# A nanobody against a Flavobacteriales DUF5606 protein

The starting design was a 116-residue nanobody, modelled against a DUF5606 domain-containing protein from Flavobacteriales. All structures and binding effects here were computed rather than measured, and could be mistaken.

Target, possibly one domain of the protein: MKLEKIISISGKSGLYKLVSQLRNGFIIEDVISKKKMSIGNNSQVSLLDNIAMFTTEAEVPLFEVFHNIAKANGYNETISHKSSDDELRKFMEEALADYDRDRVYISDIKKLAQWYNILQKAGYITAESFVTEEETAG

Starting nanobody, numbered sequentially rather than by an antibody scheme: EVQLVESGGGQVETGGSLRLSCQASGSIDRILFMAWFRQRPGKEREFVATIRFYDGSTTYGSSVKGRFTISRDNAKSTVYLQMNSLKPEDTAVYYCYALAMFDGSWGQGTQVTVSS

The two are predicted to dock like this:
């Protein structure tokens, strides 16, 4: 499965695939349950394709960070987002060795681990999933 | 958290110009990009323009390309939308958006009205 059109929604903990845009909203699919639903135009949706994580010198696209995590874990799950802060910081160093410790918060690291494990459970973390995706402006 | 304040909306005749401003405050060092969206009467919110903070690259919606220009004042974390050759179909509420790491923020919107 390709890692495109994956969205997050403010106030919801899961991840969704954008299925279609309607005049008055969107049709989305929960990546875990596969249940489709409609949401209104007022929903605060964000494409994961637009997210990047800061390094000391630059930014690295979120899906590149996911690929680093996948390679380190044999495309299996990683640590829980409920792990200790020290464990999460070690995980972050392994995922992105030069991450910017001043701009990347522990809450971002928790989100990174949580979203990776959601996508892994949903079957999105495979070698095919990371075949060349150019960063797109949102 | 990032806070956004839009300004510069108003009424203008067809063919005229307006410049919208959006000033960001708060965790501005975490901003990946800022963007403009608009909602025309009876339509869904649509993308207008974006500027990436990392390299200054820009992208435009097809309906505004060549007429609108997004730009940034690095010193003040302010983003502008220069709107030229305005048409009645550009009438909308224009919203500023910023993505700071995993967190998106929206402004309250500013009305632009283009009369015939």
């Amino acid at each position: 499965m390709k890692l495109e059109k994956i969205i997050s929604i403010s106030g919801k903990s899961g991840l969704y695939k954008l299925v279609s845009q309607l005049r008055n909203g969107f049709i989305i699919e929960d990546v875990i349950s596969k249940k489709k639903m409609s949401i209104g135009n007022n929903s605060q949706v964000s494409l994961l394709d637009n997210i990047a994580m800061f390094t000391t010198e630059a930014e690295v696209p979120l899906f590149e960070v996911f690929h680093n995590i996948a390679k380190a874990n044999g495309y299996n799950e990683t640590i829980s987002h409920k792990s200790s802060d020290d464990e999460l910081r070690k995980f972050m160093e392994e995922a992105l060795a030069d991450y910017d410790r001043d701009r990347v918060y522990i809450s971002d690291i928790k989100k990174l681990a949580q979203w990776y494990n959601i996508l892994q459970k949903a079957g999105y973390i495979t070698a095919e999933s990371f075949v060349t995706e150019e960063e797109t402006a949102g | 958290e990032v806070q956004l304040v839009e300004s510069g909306g108003g009424q203008v005749e067809t063919g005229g110009s307006l410049r919208l401003s959006c000033q960001a405050s708060g965790s501005i060092d975490r901003i990946l990009f800022m963007a403009w969206f608009r909602q025309r009467p009876g339509k869904e919110r649509e993308f207008v323009a974006t500027i990436r903070f990392y390299d200054g690259s820009t992208t435009y919606g097809s309906s505004v390309k060549g007429r609108f220009t997004i730009s940034r004042d690095n010193a003040k974390s302010t983003v502008y939308l220069q709107m030229n050759s305005l048409k009645p179909e550009d009438t909308a509420v224009y919203y500023c958006y910023a993505l700071a790491m995993f967190d998106g923020s929206w402004g309250q919107g500013t009305q632009v009205t283009v009369s015939s």

In CDR1, binder Arg30 formed a salt bridge with target Asp108, hydrogen-bonded to the Arg103 backbone and lay against Tyr105. Binder Leu32 covered target Ile51, Ala52, Phe54 and Glu59. From CDR3, Phe102 reached a largely hydrophobic patch including target Ile51, Met53, Leu62 and Trp115. CDR2 and the framework added further contacts.

## CDR1 and the target's Asn50 and Asp108

The variant with D29S, F33L and D55S should bind more avidly than the starting design, and it became the current lead. Binder Ser29 grazed target Phe54 and Arg103 as aspartate had, Leu33 replaced phenylalanine against target Asn50, and position 55 still had no lasting contact. Removing two negative charges may have helped, but the contacts did not explain the gain.

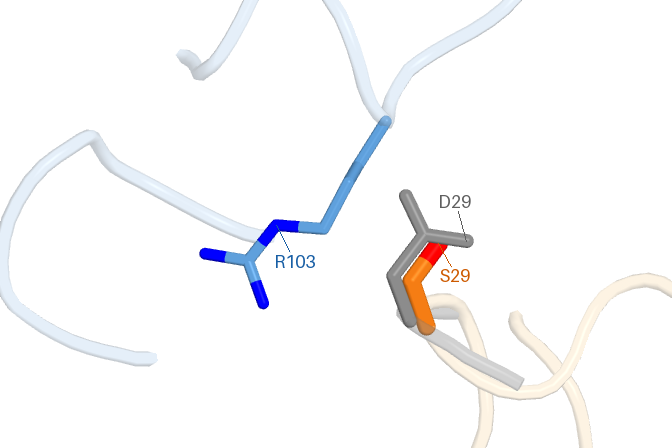
D29S near target Arg103, with the old side chain gray, the new one orange and target residues blue. The close-ups each come from a single predicted structure, whose polar contacts are dashed; some don't hold up in repeat predictions, and the text doesn't count them.

For R30Y, M101F and D103Q, the predicted result was a large loss relative to the current lead. No reliable pose emerged. Tyrosine could not reproduce binder Arg30's salt bridge to target Asp108, and phenylalanine put a rigid ring where Met101 had fitted against target Met53, Phe54 and Asp108. Binder Asp103 had held no steady contact.

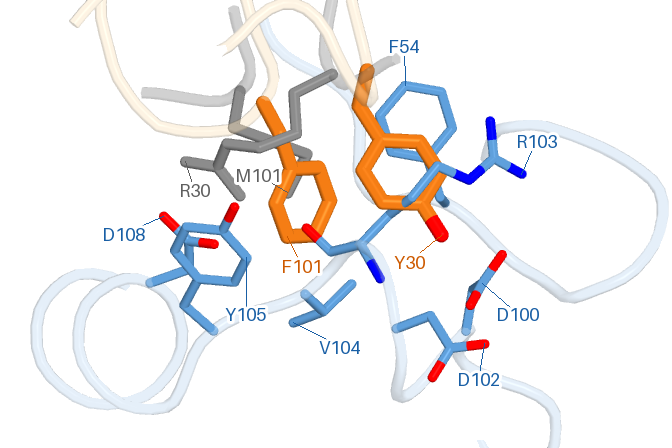
R30Y and M101F overlaid on the lead's pose, near target Phe54, Arg103, Tyr105 and Asp108.

R30I with F102S made modelled binding much weaker, again without a dependable pose. Isoleucine offered neither charge nor a side-chain hydrogen-bond donor at binder position 30. Serine was probably too small to cover the surface Phe102 had occupied, from target Ile51 to Trp115.

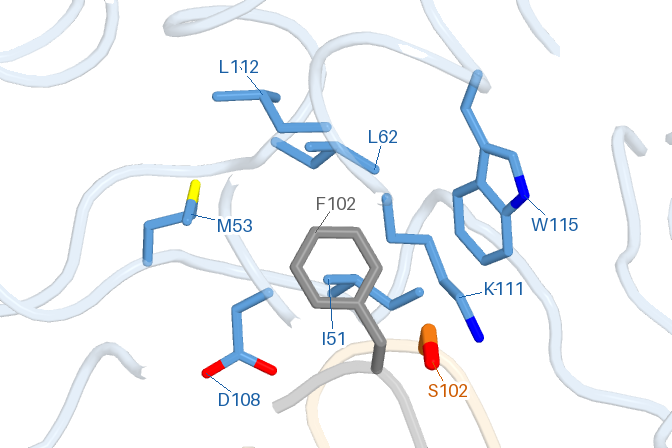
F102S overlaid on the lead's pose, among target Ile51, Met53, Leu62, Lys111 and Trp115.

## CDR3 against the target's helical face

Predicted affinity after L33V and F102M was greatly reduced. The shorter binder Val33 scarcely reached target Asn50, while Met102 kept most of phenylalanine's neighbors but lost target Leu62. These modest changes did not fully explain the drop, though a flexible chain may have suited the site less well than a flat ring.

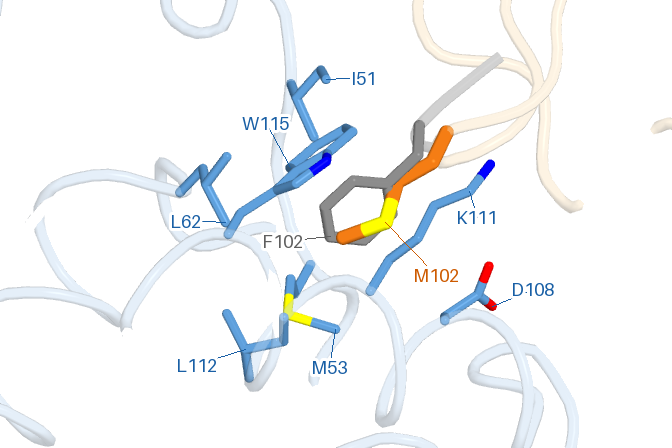
F102M among target Ile51, Met53, Leu62, Leu112 and Trp115.

With R30E, M101Y and F102L, computed binding deteriorated sharply, and the binder could not be placed with confidence. Glutamate reversed the charge facing target Asp108, probably turning attraction into repulsion. The variant also added bulk at binder position 101 and removed the ring at 102.

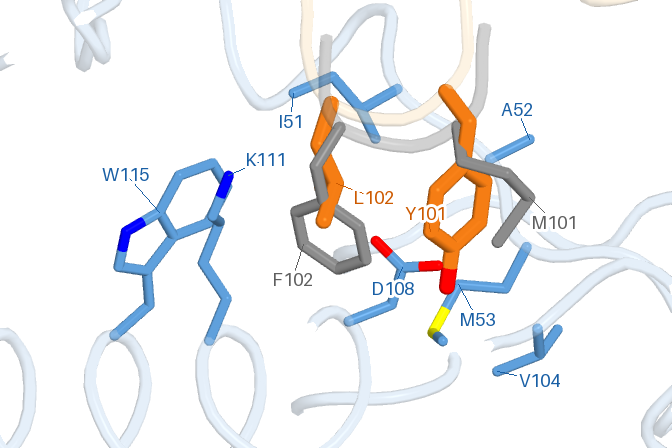
F102L and M101Y near target Ile51, Met53, Asp108 and Trp115.

With R30Y, I31T and L99I in place, the binder was predicted to underperform the current lead by far. Its pose was uncertain. Binder Ile31 had only brushed target Phe54, while isoleucine at 99 shifted the branch point of a side chain packed on target Asn50 and Ile51. Every variant lacking Arg30 had fared poorly, which implicated its salt bridge without isolating it.

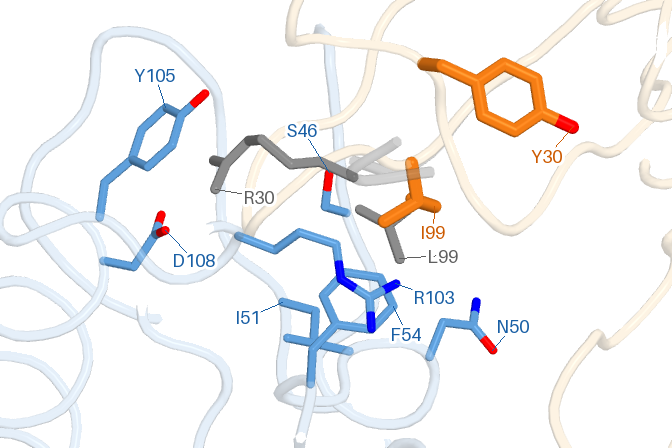
R30Y and L99I overlaid on the lead's pose, near target Asn50, Ile51, Arg103 and Asp108.

The binder with I28V and M101G should bind more avidly than the current lead, and both mutations were carried forward. Binder position 28 had no steady contact before or after. Gly101 gave up methionine's packing on target Met53, Phe54 and Asp108 and only grazed Ile51. Meanwhile binder Arg30 gained packing on target Arg103, and binder Asp103 formed a salt bridge with target Lys111. Glycine's small size and backbone freedom may have let CDR3 settle more comfortably.

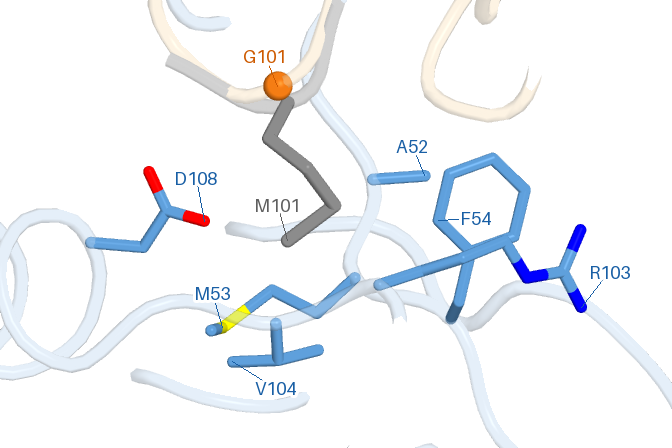
M101G near target Met53, Phe54, Arg103 and Asp108.

For L32K, Y54D and F102Y, the modelled result was a heavy loss against the current lead. No trustworthy pose was found. Binder Leu32 and Tyr54 had both packed on target Phe54, and charged replacements would be costly to bury there. Tyr102 also added a hydroxyl to a closely surrounded ring.

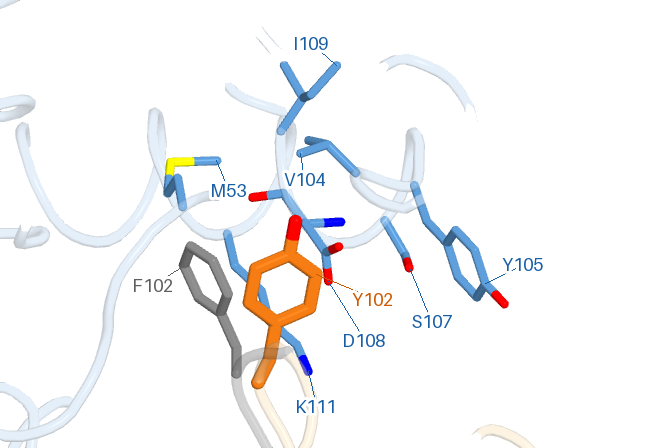
F102Y overlaid on the lead's pose, near target Met53, Ser107, Asp108 and Lys111.

S29W, Y97G and F102Y made predicted binding far weaker. Binder Trp29 gained a hydrogen bond to target Tyr105, but Gly97 lost tyrosine's bond to the target Val45 backbone. Binder Tyr102 bonded to the target Asp108 backbone and stayed against Lys111 and Trp115, leaving Ile51, Met53, Leu62 and Leu112. Binder Arg30's packing on target Arg103 and the salt bridge to target Lys111 also vanished. The new hydrogen bonds apparently did not offset the combined losses.

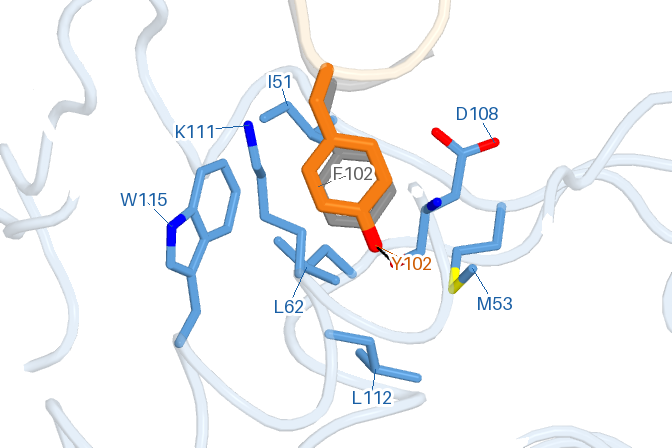
F102Y near target Ile51, Met53, Asp108, Lys111 and Trp115.

## CDR3 between target Val45 and Trp115

Predicted affinity after F102H, G104S and S105R improved, making this variant the current lead. Binder His102 left the hydrophobic target residues Ile51, Met53, Leu62 and Leu112, packing on Ser107, Asp108, Lys111 and Trp115 and hydrogen-bonding to Asp108. Binder positions 102 and 104 lost their backbone bonds to target Ser46, but Ser104 bonded to the Val45 backbone, and Arg105 brushed target Gln44.

In CDR2, binder Tyr54 moved from target Phe54 to Glu57 and Ala58, bonding to the Glu57 backbone. The salt bridge to target Lys111 disappeared. A compact polar ring plausibly suited this partly charged helix surface, though no mutation could be credited alone.

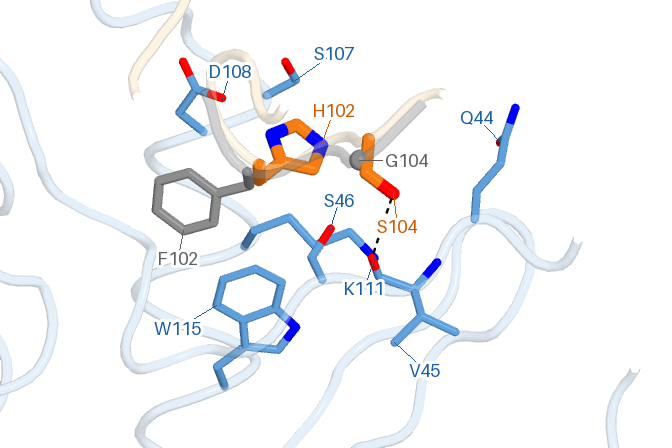
F102H and G104S near target Val45, Ser46, Asp108, Lys111 and Trp115.

With Y97I, H102E and S104R, computed binding deteriorated severely, leaving no credible pose. Binder Tyr97 and Ser104 had both bonded to the target Val45 backbone; isoleucine lacked the hydroxyl, and arginine was probably too long. Binder Glu102 would also have brought negative charge close to target Asp108.

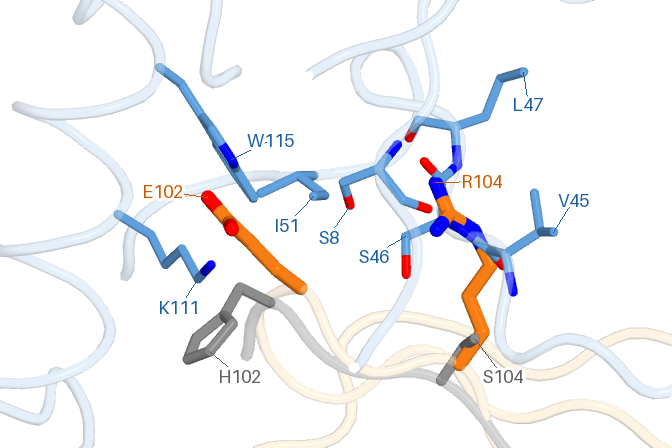
H102E and S104R overlaid on the lead's pose, near target Val45, Ser46, Lys111 and Trp115.

## Binder position 32 and the Ile51–Phe54 patch

With I31R, L32F and G101A in place, the binder was predicted to fall far short of the current lead. The model gave no firm pose. Binder Arg31 added charge near target Phe54, Phe32 enlarged a side chain fitted against target Ile51, Ala52 and Phe54, and Ala101 restricted the CDR3 backbone. Crowding was plausible, but its source was unclear.

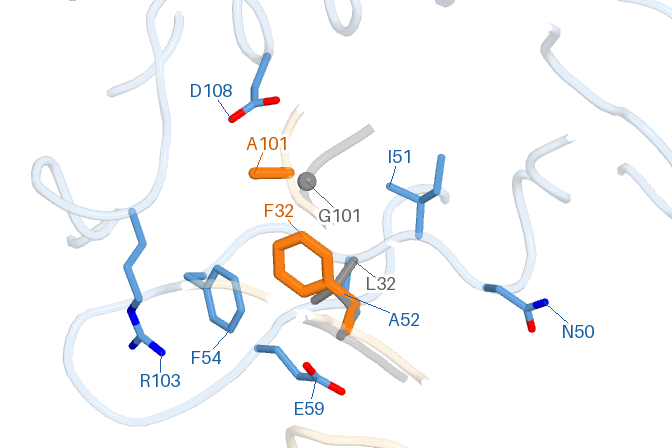
L32F and G101A overlaid on the lead's pose, near target Ile51, Ala52, Phe54 and Asp108.

The binder with L32N, R52I and H102F should bind much less avidly than the current lead. Binder Asn32 bonded to the target Ala52 backbone but lost Phe54. Binder Ile52 merely packed on target Asn50, whereas arginine had bonded to its backbone and formed a salt bridge with target Glu59. Binder Phe102 regained target Ile51 and Met53, but the pose shifted: the framework gained contacts with target Asn42 and lost others with Gln21 and Arg23, and binder Leu33 left target Asn50. Since earlier leads had tolerated Phe102, the other mutations were the likelier causes.

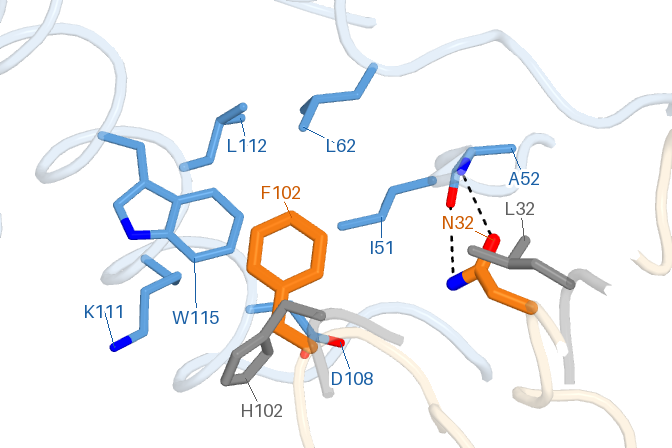
H102F and L32N near target Ile51, Ala52, Asp108 and Trp115.

For L32H, H102D and R105N, the predicted result was a steep loss relative to the current lead. The pose could not be established. Binder His32 brought polarity to a hydrophobic patch, and Asp102 replaced a hydrogen-bond partner of target Asp108 with a like charge. Binder Arg105 had made only glancing contact with target Gln44, so its replacement probably mattered less.

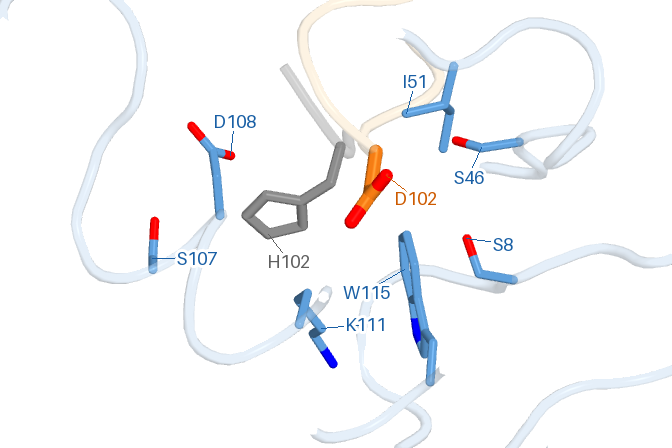
H102D overlaid on the lead's pose, near target Ser107, Asp108, Lys111 and Trp115.

L32V with L33S made modelled binding much weaker, with no reliable pose. Both binder side chains became shorter, probably leaving gaps against target Asn50, Ile51, Ala52 and Phe54.

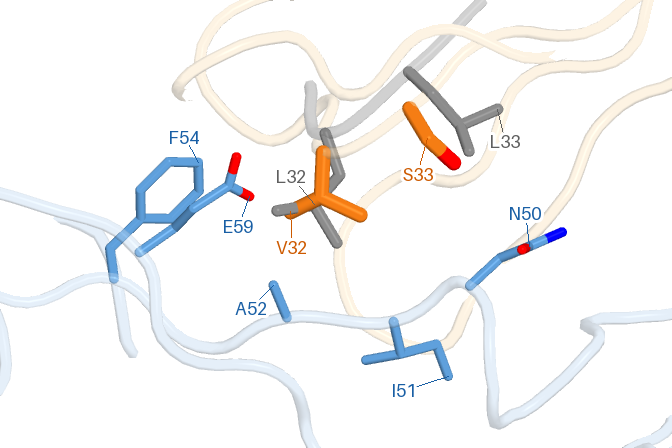
L32V and L33S near target Asn50, Ile51, Ala52 and Phe54.

## What this target asks of a binder

The best design carried I28V, D29S, F33L, D55S, M101G, F102H, G104S and S105R. It had a confidently modelled interface and was predicted to bind far better than the starting nanobody.

Its sequence: EVQLVESGGGQVETGGSLRLSCQASGSVSRILLMAWFRQRPGKEREFVATIRFYSGSTTYGSSVKGRFTISRDNAKSTVYLQMNSLKPEDTAVYYCYALAGHDSRWGQGTQVTVSS

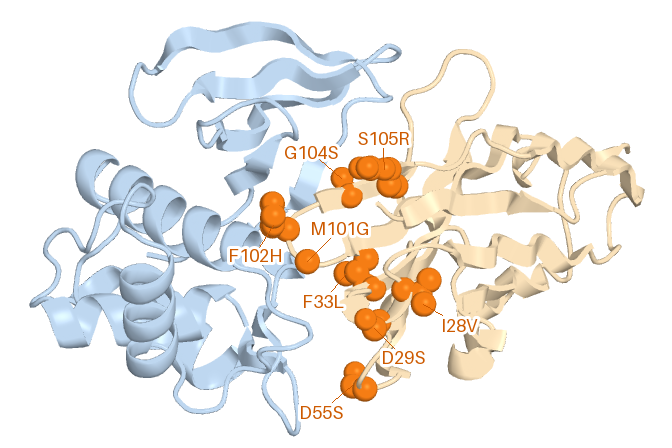
The final complex, with the target pale blue, the binder pale orange and side chains that differ from the start as orange spheres.

Mutations always came in groups, so each preference remains an inference. The predictions favored a hydrophobic center, with binder Leu32, Leu33 and Leu99 covering target Asn50 to Phe54. Around it, they favored binder Arg30 and Arg52 opposite target Asp108 and Glu59. Hydroxyls on binder Tyr97 and Ser104 suited the target Val45 backbone, as Tyr54 suited that of target Glu57. Framework residues Gln39, Gly42, Glu44, Arg45 and Trp106 extended the interface to target Gln21–Arg23 and Asn41–Ser43.

In CDR3, the predictions favored glycine at 101 and a compact ring at 102, with histidine able both to pack on target Trp115 and to bond to Asp108. They disfavored acidic residues at binder positions 30 and 102, aromatic bulk at 101, shorter side chains at 33, and every replacement tried for Leu32.